# Fitting a nanobody to a helical, polar surface

How can a binder grip a surface that is comfortable in water? This site on a metal-sensitive transcriptional regulator from Leptospira mixes flexible, positively charged side chains and polar amides with glycine, alanine and leucine. Burying its polar groups costs energy unless they find new partners. All structures and binding effects here are computed rather than measured, with outcomes predicted by assessing modelled interfaces.

Target sequence: MAISEEKTKLVHRLNRIQGQLQAIKNSILNEETDCENAILLLKASQQAMKKFGEAYIQDHLETCFKEKKSQTHLEADVKKAIKAAFNL

Starting nanobody: DVQLVESGGGLVQPGGSLRLSCAASGDISGDYNMGWYRQAPGKQRELVATINDEDDPAYADSVKGRFTISRDNAKNTVYLQMNSLRPEDTAVYYCNAFVFNGGGRLEEYWGQGTLVTVSS

The predicted pose of the binder on its target:
Amino acid sequence: MAISEEKTKLVHRLNRIQGQLQAIKNSILNEETDCENAILLLKASQQAMKKFGEAYIQDHLETCFKEKKSQTHLEADVKKAIKAAFNL
Amino acid sequence: DVQLVESGGGLVQPGGSLRLSCAASGDISGDYNMGWYRQAPGKQRELVATINDEDDPAYADSVKGRFTISRDNAKNTVYLQMNSLRPEDTAVYYCNAFVFNGGGRLEEYWGQGTLVTVSS
């Protein structure tokens, strides 16, 4: 089964975040690197994770609308997504 | 295999501008994170700016408001626009990327560096 283009983009977001985390690991293991580099990468990775969460929730909502669910099911799915977004 | 090639360095007066480019070529998946580092003589290598995608940049405090990182995914190129340059910006600037290869391994790449000299 082919992975959708949108799910591929979500995985790519995670791949880039993994690169940021690896850079933090390298910064810790390399005595030549200032701790300020790791903190900047940490802040950038936090922002990237929030953006991933937003994209993930958006993709979930789009899937729900395409599944031809009843109005009651769509309302429930939207409420779950809003609750998840506020917990980011 | 991936190669990173920096360009755009040179000598510039204080208050001037330069634009650095880092072109990625070779076997890349297109889902890579890019960063610019700099190293002045006798100092530790400093992360200057990083970008995950076109609208998600982050900057060191020393360059905020003066430097802008951007990427062009069609060209696999990342840019660093450096404005209001100061003598303390003098350094060798390196681009860096973490790239997943075709086997799912995360690999780190560095360019060879481009010298920026800011001097009256």
């Amino acid at each position: 089964m082919a992975i959708s283009e949108e799910k591929t983009k979500l995985v790519h977001r995670l791949n880039r975040i993994q690169g940021q985390l690896q850079a933090i690991k390298n910064s810790i293991l390399n005595e030549e690197t200032d701790c300020e580099n790791a903190i900047l990468l940490l802040k950038a990775s936090q922002q990237a994770m929030k953006k991933f969460g937003e994209a993930y929730i958006q993709d979930h909502l789009e899937t729900c609308f395409k599944e031809k669910k009843s109005q009651t099911h769509l309302e429930a799915d939207v409420k779950k997504a809003i609750k998840a977004a506020f917990n980011l | 295999d991936v190669q990173l090639v920096e360009s755009g360095g040179g000598l510039v007066q204080p208050g001037g501008s330069l634009r650095l480019s880092c072109a990625a070529s070779g076997d890349i998946s297109g889902d890579y994170n890019m960063g610019w580092y700099r190293q002045a003589p006798g100092k530790q290598r400093e992360l200057v700016a990083t970008i995950n995608d076109e609208d998600d940049p982050a900057y060191a405090d020393s360059v905020k408001g003066r430097f802008t990182i951007s990427r062009d995914n069609a060209k696999n190129t990342v840019y660093l626009q450096m404005n209001s340059l100061r003598p303390e910006d003098t350094a060798v600037y390196y681009c860096n990327a973490f790239v997943f290869n075709g086997g799912g391994r995360l690999e780190e790449y560095w360019g060879q560096g481009t010298l920026v000299t800011v001097s009256s």

Numbering is sequential along each chain, without an antibody scheme. Residues belong to the nanobody unless marked as the target's. Each mutant is made from the best design so far, called the parent sequence, which changes only when a mutant beats it.

## 1. Asp31Ala, Asp56Gly, Tyr59Pro

If we swap in Asp31Ala, Asp56Gly and Tyr59Pro, does the nanobody hold on differently? Yes, its predicted hold is far weaker. In the parent sequence, CDR1's Asp31 hydrogen-bonds to target Asn15, while CDR2's Asp56 rests against target Lys51 and Tyr59 grazes target Leu40. The mutant cannot be placed reliably. Losing acids beside a basic surface may hurt, as may altering the backbone's flexibility.

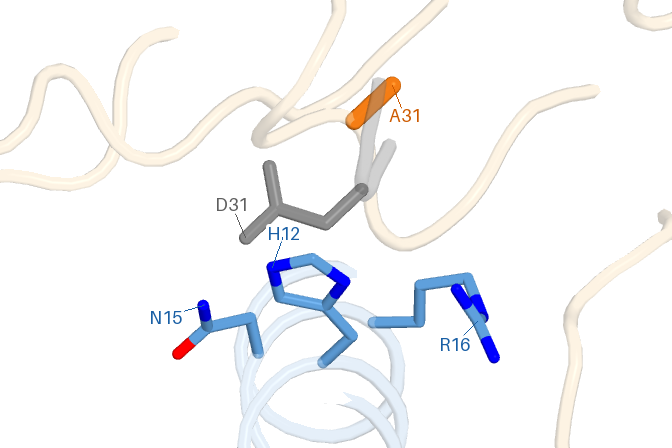
Asp31Ala is overlaid on the earlier pose near target His12, Asn15 and Arg16, with the old side chain gray, the new one orange and target residues blue. Throughout, dashed lines are the polar contacts of just the one model drawn; the text goes by what most predictions agree on, which may be fewer bonds.

## 2. Asn33Thr, Ala58Thr, Phe100Leu

What are Asn33Thr, Ala58Thr and Phe100Leu likely to do to binding? They are predicted to diminish it greatly. Beforehand, Asn33 touches target Arg16, Ala58 skims target Leu40 and Ala44, and CDR3's Phe100 meets target Asn15 and Gln18. No dependable arrangement emerges afterward, so the cause is unresolved.

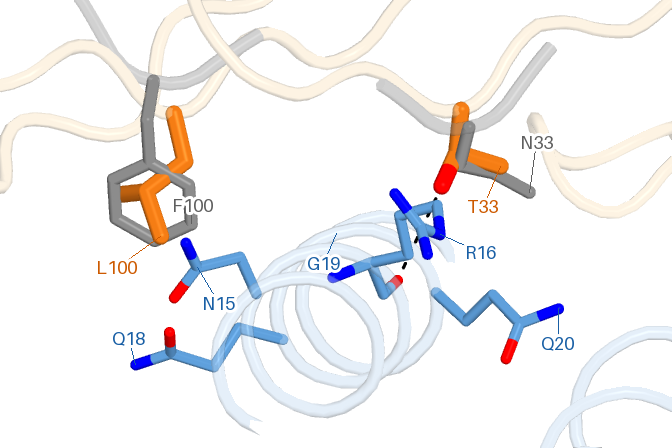
Asn33Thr and Phe100Leu appear with target Asn15, Arg16 and Gln18.

## 3. Gly30Pro, Phe100Leu, Leu106Phe

Would a colleague be justified in expecting poorer binding from Gly30Pro, Phe100Leu and Leu106Phe? No, predicted binding is stronger, and this mutant becomes the parent sequence. Position 30 gains a backbone hydrogen bond with target Arg16. Leu100 keeps only target Asn15, but Phe106 adds target Asn15 and Gln18 to the Gly19 and Gln22 that leucine covered. Proline may steady CDR1, and a flat ring may suit the helix face that glycine leaves exposed, though neither effect is isolated.

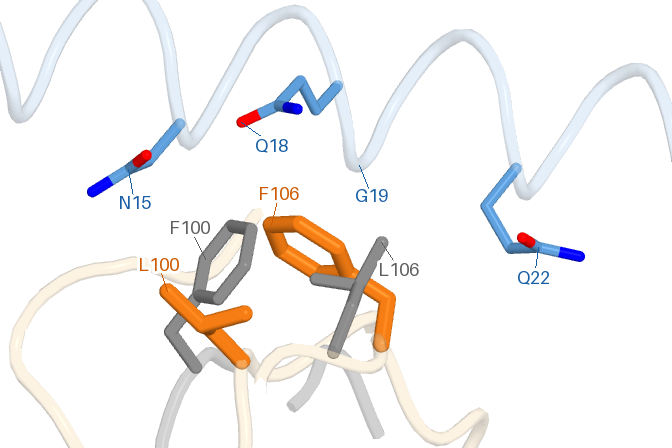
Leu106Phe and Phe100Leu appear with target Asn15, Gln18, Gly19 and Gln22.

## 4. Asp53Glu, Asp55Glu, Phe106Asn

Do Asp53Glu, Asp55Glu and Phe106Asn change the grip? Yes, the modelled grip loosens greatly. Glu53 preserves the salt bridges to target Arg13 and Arg16, but position 55 loses its backbone hydrogen bond with target Lys51, and Asn106 gives up target Asn15 and Gln18. Charge pairing alone seems insufficient.

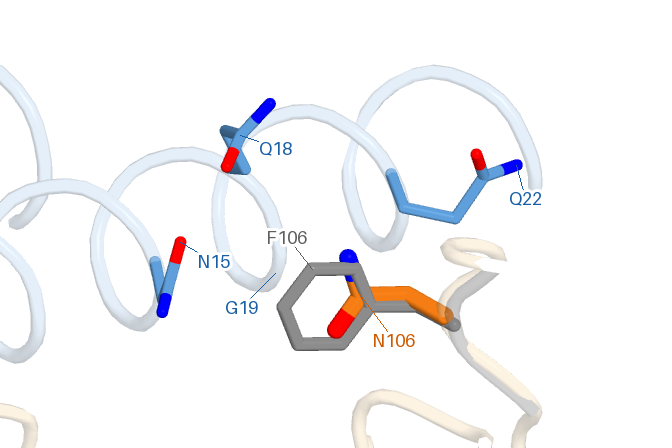
Phe106Asn is shown beside target Asn15, Gln18, Gly19 and Gln22.

## 5. Ala58Tyr, Phe98Met, Phe106Leu

What should we expect from Ala58Tyr, Phe98Met and Phe106Leu? Much weaker predicted binding, with no trustworthy placement. In the parent sequence, Ala58 meets target Ala44, and Phe98 lies against target Gln22, Ala23 and Asn26, on the helix that Phe106 also covers. Tyrosine might crowd position 58, while removing both CDR3 rings might spoil the packing.

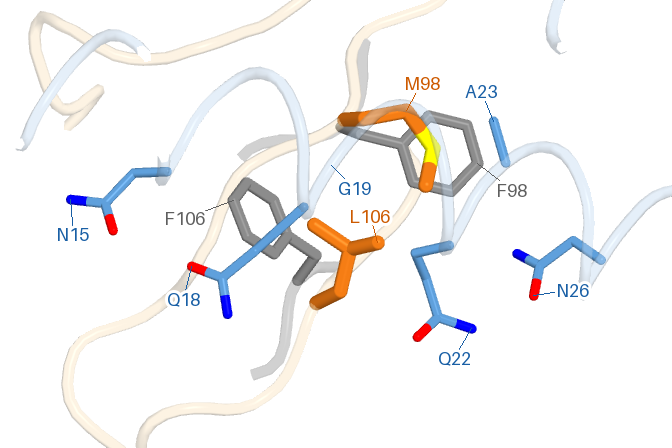
Phe98Met and Phe106Leu are overlaid on the earlier pose near target Gly19, Gln22 and Ala23.

## 6. Asp56Asn, Phe106Tyr, Glu108Tyr

Is it true that Asp56Asn, Phe106Tyr and Glu108Tyr weaken binding? Yes, severely, the prediction says. Asp56 normally touches target Ala48 and Lys51, and Glu108 hydrogen-bonds to target Asn26. The mutant sheds both charges and adds a hydroxyl to the ring at 106, but its position is too uncertain to show which change matters.

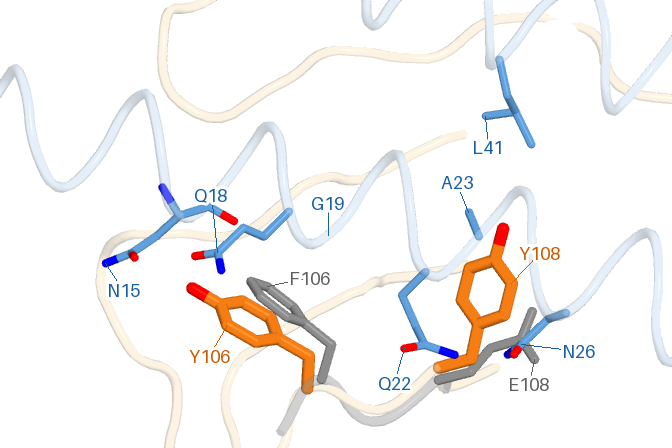
Phe106Tyr and Glu108Tyr are overlaid on the earlier pose near target Gly19, Gln22 and Asn26.

## 7. Asn33Asp, Asp56Asn, Leu100Ile

With Asn33Asp, Asp56Asn and Leu100Ile, is the hold any different? Yes, it is computed to be far weaker, and no convincing complex emerges. In the parent sequence, Leu100 touches target Asn15, and Asn33 hydrogen-bonds to the backbone of target Arg16. Aspartate lacks asparagine's hydrogen-bond donor, which could matter, although the other substitutions may contribute.

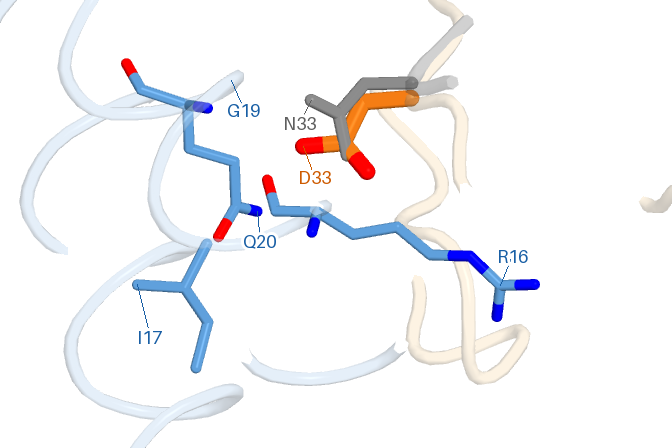
Asn33Asp is overlaid on the earlier pose near target Arg16, Gly19 and Gln20.

## 8. Asp56Thr, Phe98Gly, Glu108Asn

How are Asp56Thr, Phe98Gly and Glu108Asn likely to affect binding? A large drop is predicted. Glycine deletes the ring lying on target Gln22, Ala23 and Asn26, and the other substitutions remove acids beside target Lys51 and Asn26. A packing gap is plausible, but the mutant yields no reliable structure.

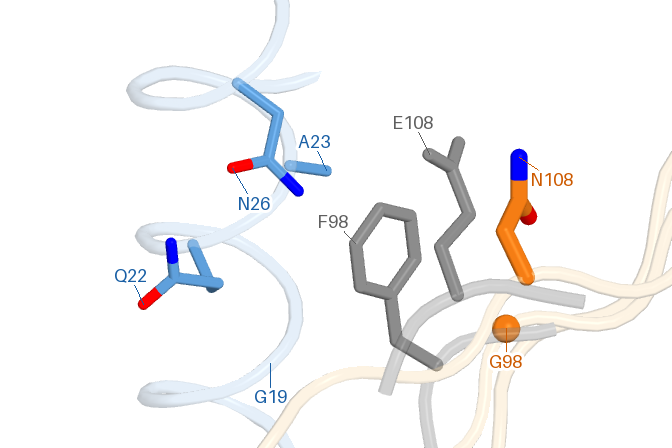
Phe98Gly and Glu108Asn appear with target Gln22, Ala23 and Asn26.

## 9. Asp56Ser, Tyr59Asn, Phe98Tyr

Does the mutant with Asp56Ser, Tyr59Asn and Phe98Tyr bind more poorly? No, predicted binding is comparable, and the parent sequence stays. Tyr98 keeps a ring against target Gln22 and Ala23, reaches target Gly19 and hydrogen-bonds to target Asn26. Ser56 loses target Lys51, while position 59 remains peripheral. These changes may be individually mild, or they may cancel.

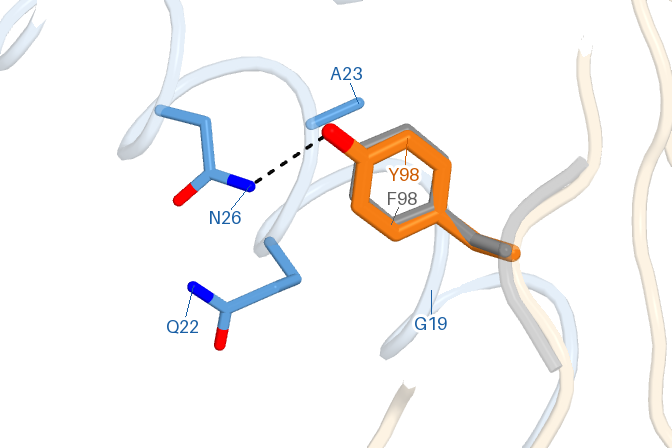
Phe98Tyr is shown beside target Gly19, Gln22, Ala23 and Asn26.

## 10. Asp31Thr, Asp56Val, Phe106Ser

If we introduce Asp31Thr, Asp56Val and Phe106Ser, does the grip change? Yes, it is predicted to weaken sharply. Asp31 ordinarily hydrogen-bonds to target His12 and Asn15, and Phe106 covers a stretch of helix that serine probably cannot span. Valine also removes the charge near target Lys51. The mutant's own contacts cannot be assigned with confidence.

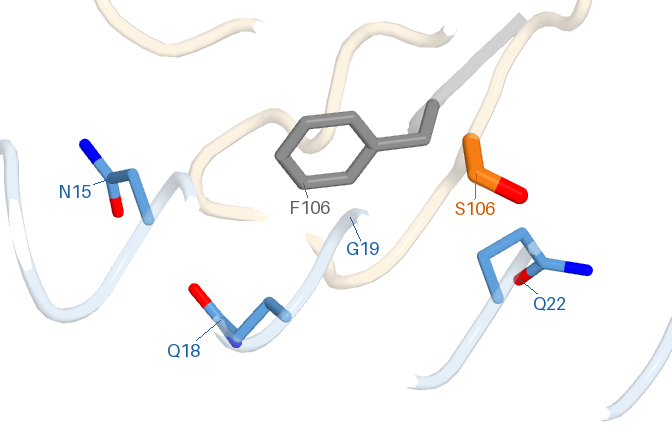
Phe106Ser is overlaid on the earlier pose near target Asn15, Gln18, Gly19 and Gln22.

## 11. Asn52Ile, Gly103Arg, Gly104Asp

What will Asn52Ile, Gly103Arg and Gly104Asp probably do to binding? They are predicted to enhance it, and all three are carried forward. In CDR2, Ile52 gives up asparagine's hydrogen bond to target Gln20, but gains packing against target Ala48 and a backbone hydrogen bond with target Arg16. A nonpolar side chain may suit that alanine. Positions 103 and 104 make no lasting contact before or after, though they could act through CDR3's shape.

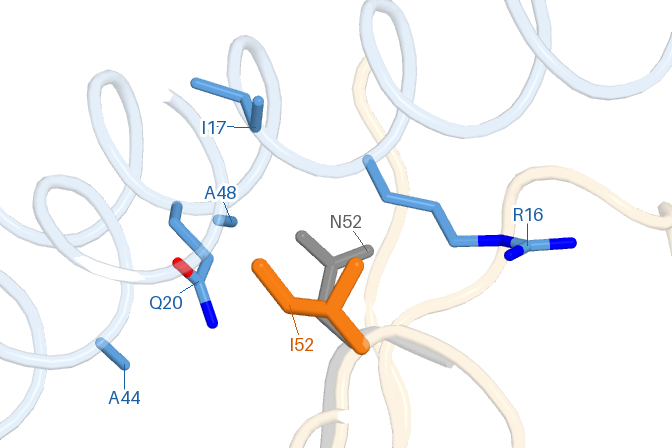
Asn52Ile is shown beside target Arg16, Gln20, Ala44 and Ala48.

## 12. Ala58Val, Asn101Thr, Arg105Thr

Is it fair to suspect that Ala58Val, Asn101Thr and Arg105Thr impair binding? No, computed binding is about the same, and the parent sequence stands. Val58 extends from target Ala44 to target Leu40, Lys43 and Gln47, while positions 101 and 105 stay off the interface. Asp55 and Asp56 lose hydrogen bonds, perhaps offsetting the added packing.

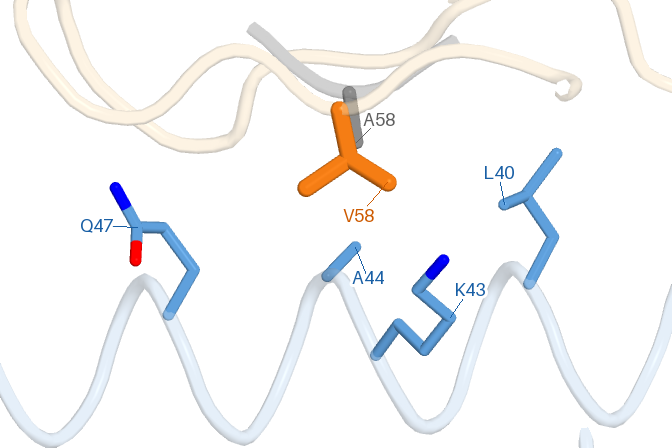
Ala58Val appears with target Leu40, Lys43, Ala44 and Gln47.

## 13. Asp31Glu, Tyr59Val, Phe98Ile

Does the nanobody hold on differently with Asp31Glu, Tyr59Val and Phe98Ile? Yes, its modelled hold is weaker. Glu31 retains aspartate's hydrogen bonds and position 59 still only brushes target Leu40, but Ile98 loses target Gln20. Hydrogen bonds from Asp56 and Pro57 to target Gln47 also disappear, so the cost may be spread across loops.

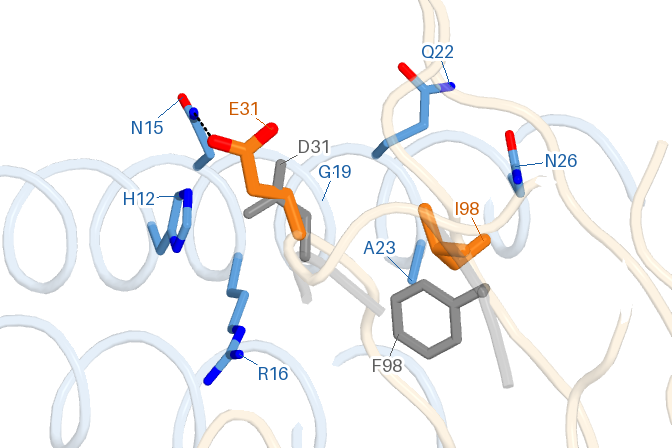
Asp31Glu and Phe98Ile appear with target His12, Asn15, Gly19 and Ala23.

## 14. Tyr32Arg, Asp56Asn, Tyr59Phe

What is the likely effect of Tyr32Arg, Asp56Asn and Tyr59Phe? Predicted binding declines. Positions 32 and 59 hardly reach the target in either form. Asn56 remains at the interface but lacks aspartate's salt bridge to target Arg13 and hydrogen bond to target Gln47. Making the nanobody more positive near target arginines may be unfavorable.

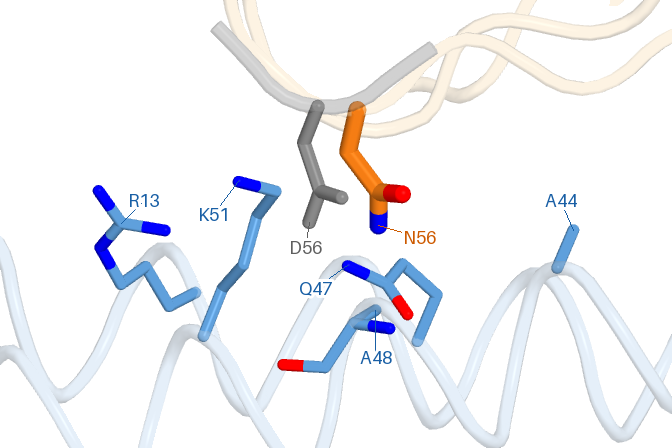
Asp56Asn is shown beside target Arg13, Gln47, Ala48 and Lys51.

## 15. Ser29Asn, Pro57Ala, Ala58Val

If a colleague expects Ser29Asn, Pro57Ala and Ala58Val to weaken binding, should we agree? No, predicted binding improves, giving a new parent sequence. Val58 adds target Leu40 to its contact with target Ala44, and Asn33 gains a hydrogen bond to target Gln20. Position 57 loses its backbone hydrogen bond with target Gln47, and position 29 stays clear of the target. Val58 brings no net gain in mutant 12, so the accompanying substitutions appear to matter.

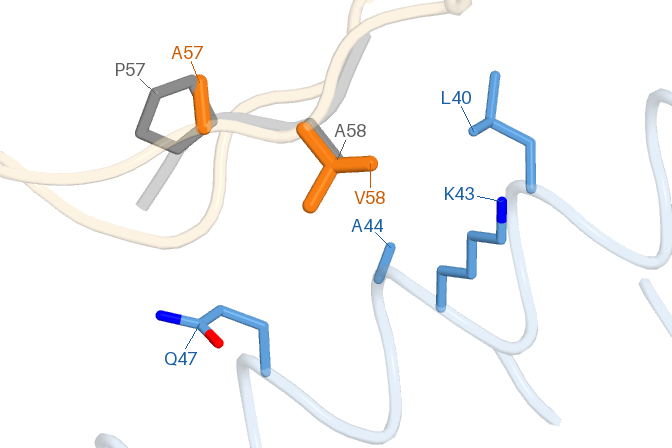
Ala58Val and Pro57Ala appear with target Leu40, Lys43, Ala44 and Gln47.

## 16. Asp31Arg, Asn33His, Ile52Trp

Do Asp31Arg, Asn33His and Ile52Trp alter the hold? Yes, it is predicted to be far poorer, with no credible placement. Asp31 and Asn33 supply hydrogen bonds in the parent sequence, and Ile52 nestles among target Ala44, Gln47, Ala48 and Lys51. Every replacement is larger and one reverses a charge, suggesting crowding or repulsion.

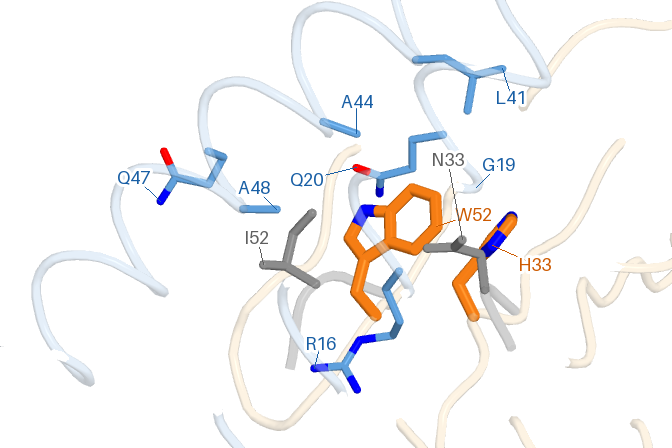
Ile52Trp and Asn33His are overlaid on the earlier pose near target Arg16, Gln20, Ala44 and Ala48.

## 17. Pro30Gln, Ile52His, Asp56Glu

What might Pro30Gln, Ile52His and Asp56Glu do to binding? They are computed to reduce it greatly. Gln30 adds a hydrogen bond to target His12, and Glu56 trades its bond to target Gln47 for a salt bridge to target Arg13. However, His52 loses target Arg16, Ala44, Gln47 and Lys51 and meets target Gln20, which Asn33 releases. The new polar links apparently fail to compensate.

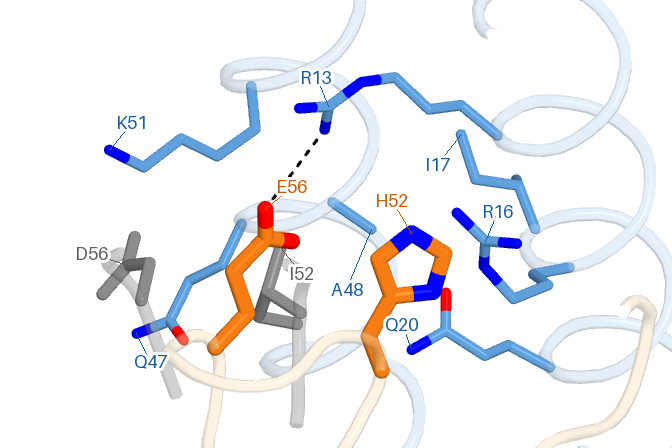
Ile52His and Asp56Glu appear with target Arg13, Gln20, Gln47 and Lys51.

## 18. Pro30Tyr, Asp31Glu, Asp53Tyr

Is it true that Pro30Tyr, Asp31Glu and Asp53Tyr make a poorer binder? Yes, by a wide predicted margin. Tyr30 loses the backbone hydrogen bond with target Arg16, and Glu31 no longer hydrogen-bonds to target Asn15. Tyr53 leans on target Arg13 and Arg16, but that probably cannot replace aspartate's salt bridges to target Arg13 and Lys51.

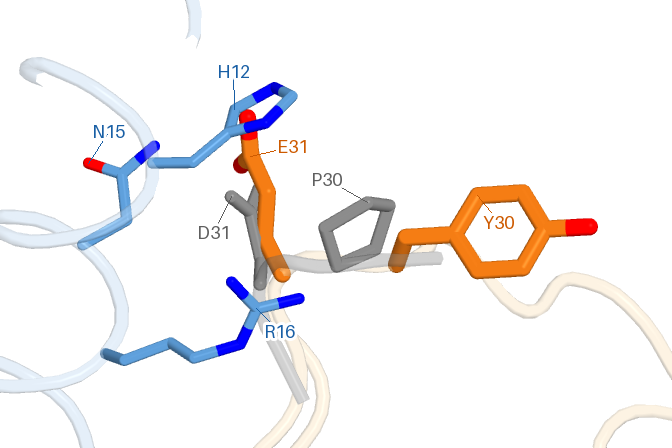
Asp31Glu and Pro30Tyr appear with target His12, Asn15 and Arg16.

## What this target wants from a binder

Mutant 15 is the best design overall, with a confidently modelled interface and far better predicted binding than the start. It carries Ser29Asn, Gly30Pro, Asn52Ile, Pro57Ala, Ala58Val, Phe100Leu, Gly103Arg, Gly104Asp and Leu106Phe.

Final sequence: DVQLVESGGGLVQPGGSLRLSCAASGDINPDYNMGWYRQAPGKQRELVATIIDEDDAVYADSVKGRFTISRDNAKNTVYLQMNSLRPEDTAVYYCNAFVLNGRDRFEEYWGQGTLVTVSS

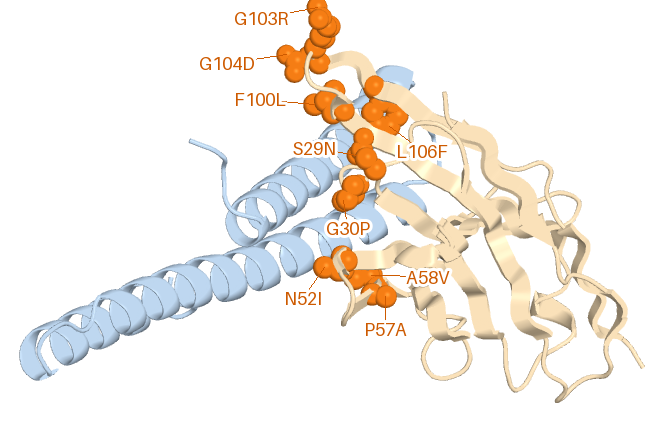
The final complex shows the target in pale blue and the nanobody in pale orange, with side chains that differ from the start as orange spheres.

Because substitutions come in groups, each preference is an inference. In CDR1, the predictions favor Pro30 against target His12, with short hydrogen-bonding side chains nearby: Asp31 for target His12 and Asn15, and Asn33 for target Arg16 and Gln20.

In CDR2, they favor acidic Asp53 facing target Arg13 and Lys51, and moderately sized nonpolar Ile52 and Val58 over target Leu40, Ala44 and Ala48. Asp56 bonds to target Gln47, though serine is tolerated in one combination. Framework Arg45 and Leu47, never varied, add backbone hydrogen bonds with target Asn37.

In CDR3, they favor aromatic rings over the target helix from Gly19 to Ala23: phenylalanine or perhaps tyrosine at 98, and phenylalanine at 106, with Leu100 alongside.

The predictions disfavor combinations that remove those rings, put bulky rings at 52 or 58, replace Asp31 or Asn33, or strip several acids from the face that meets this basic site.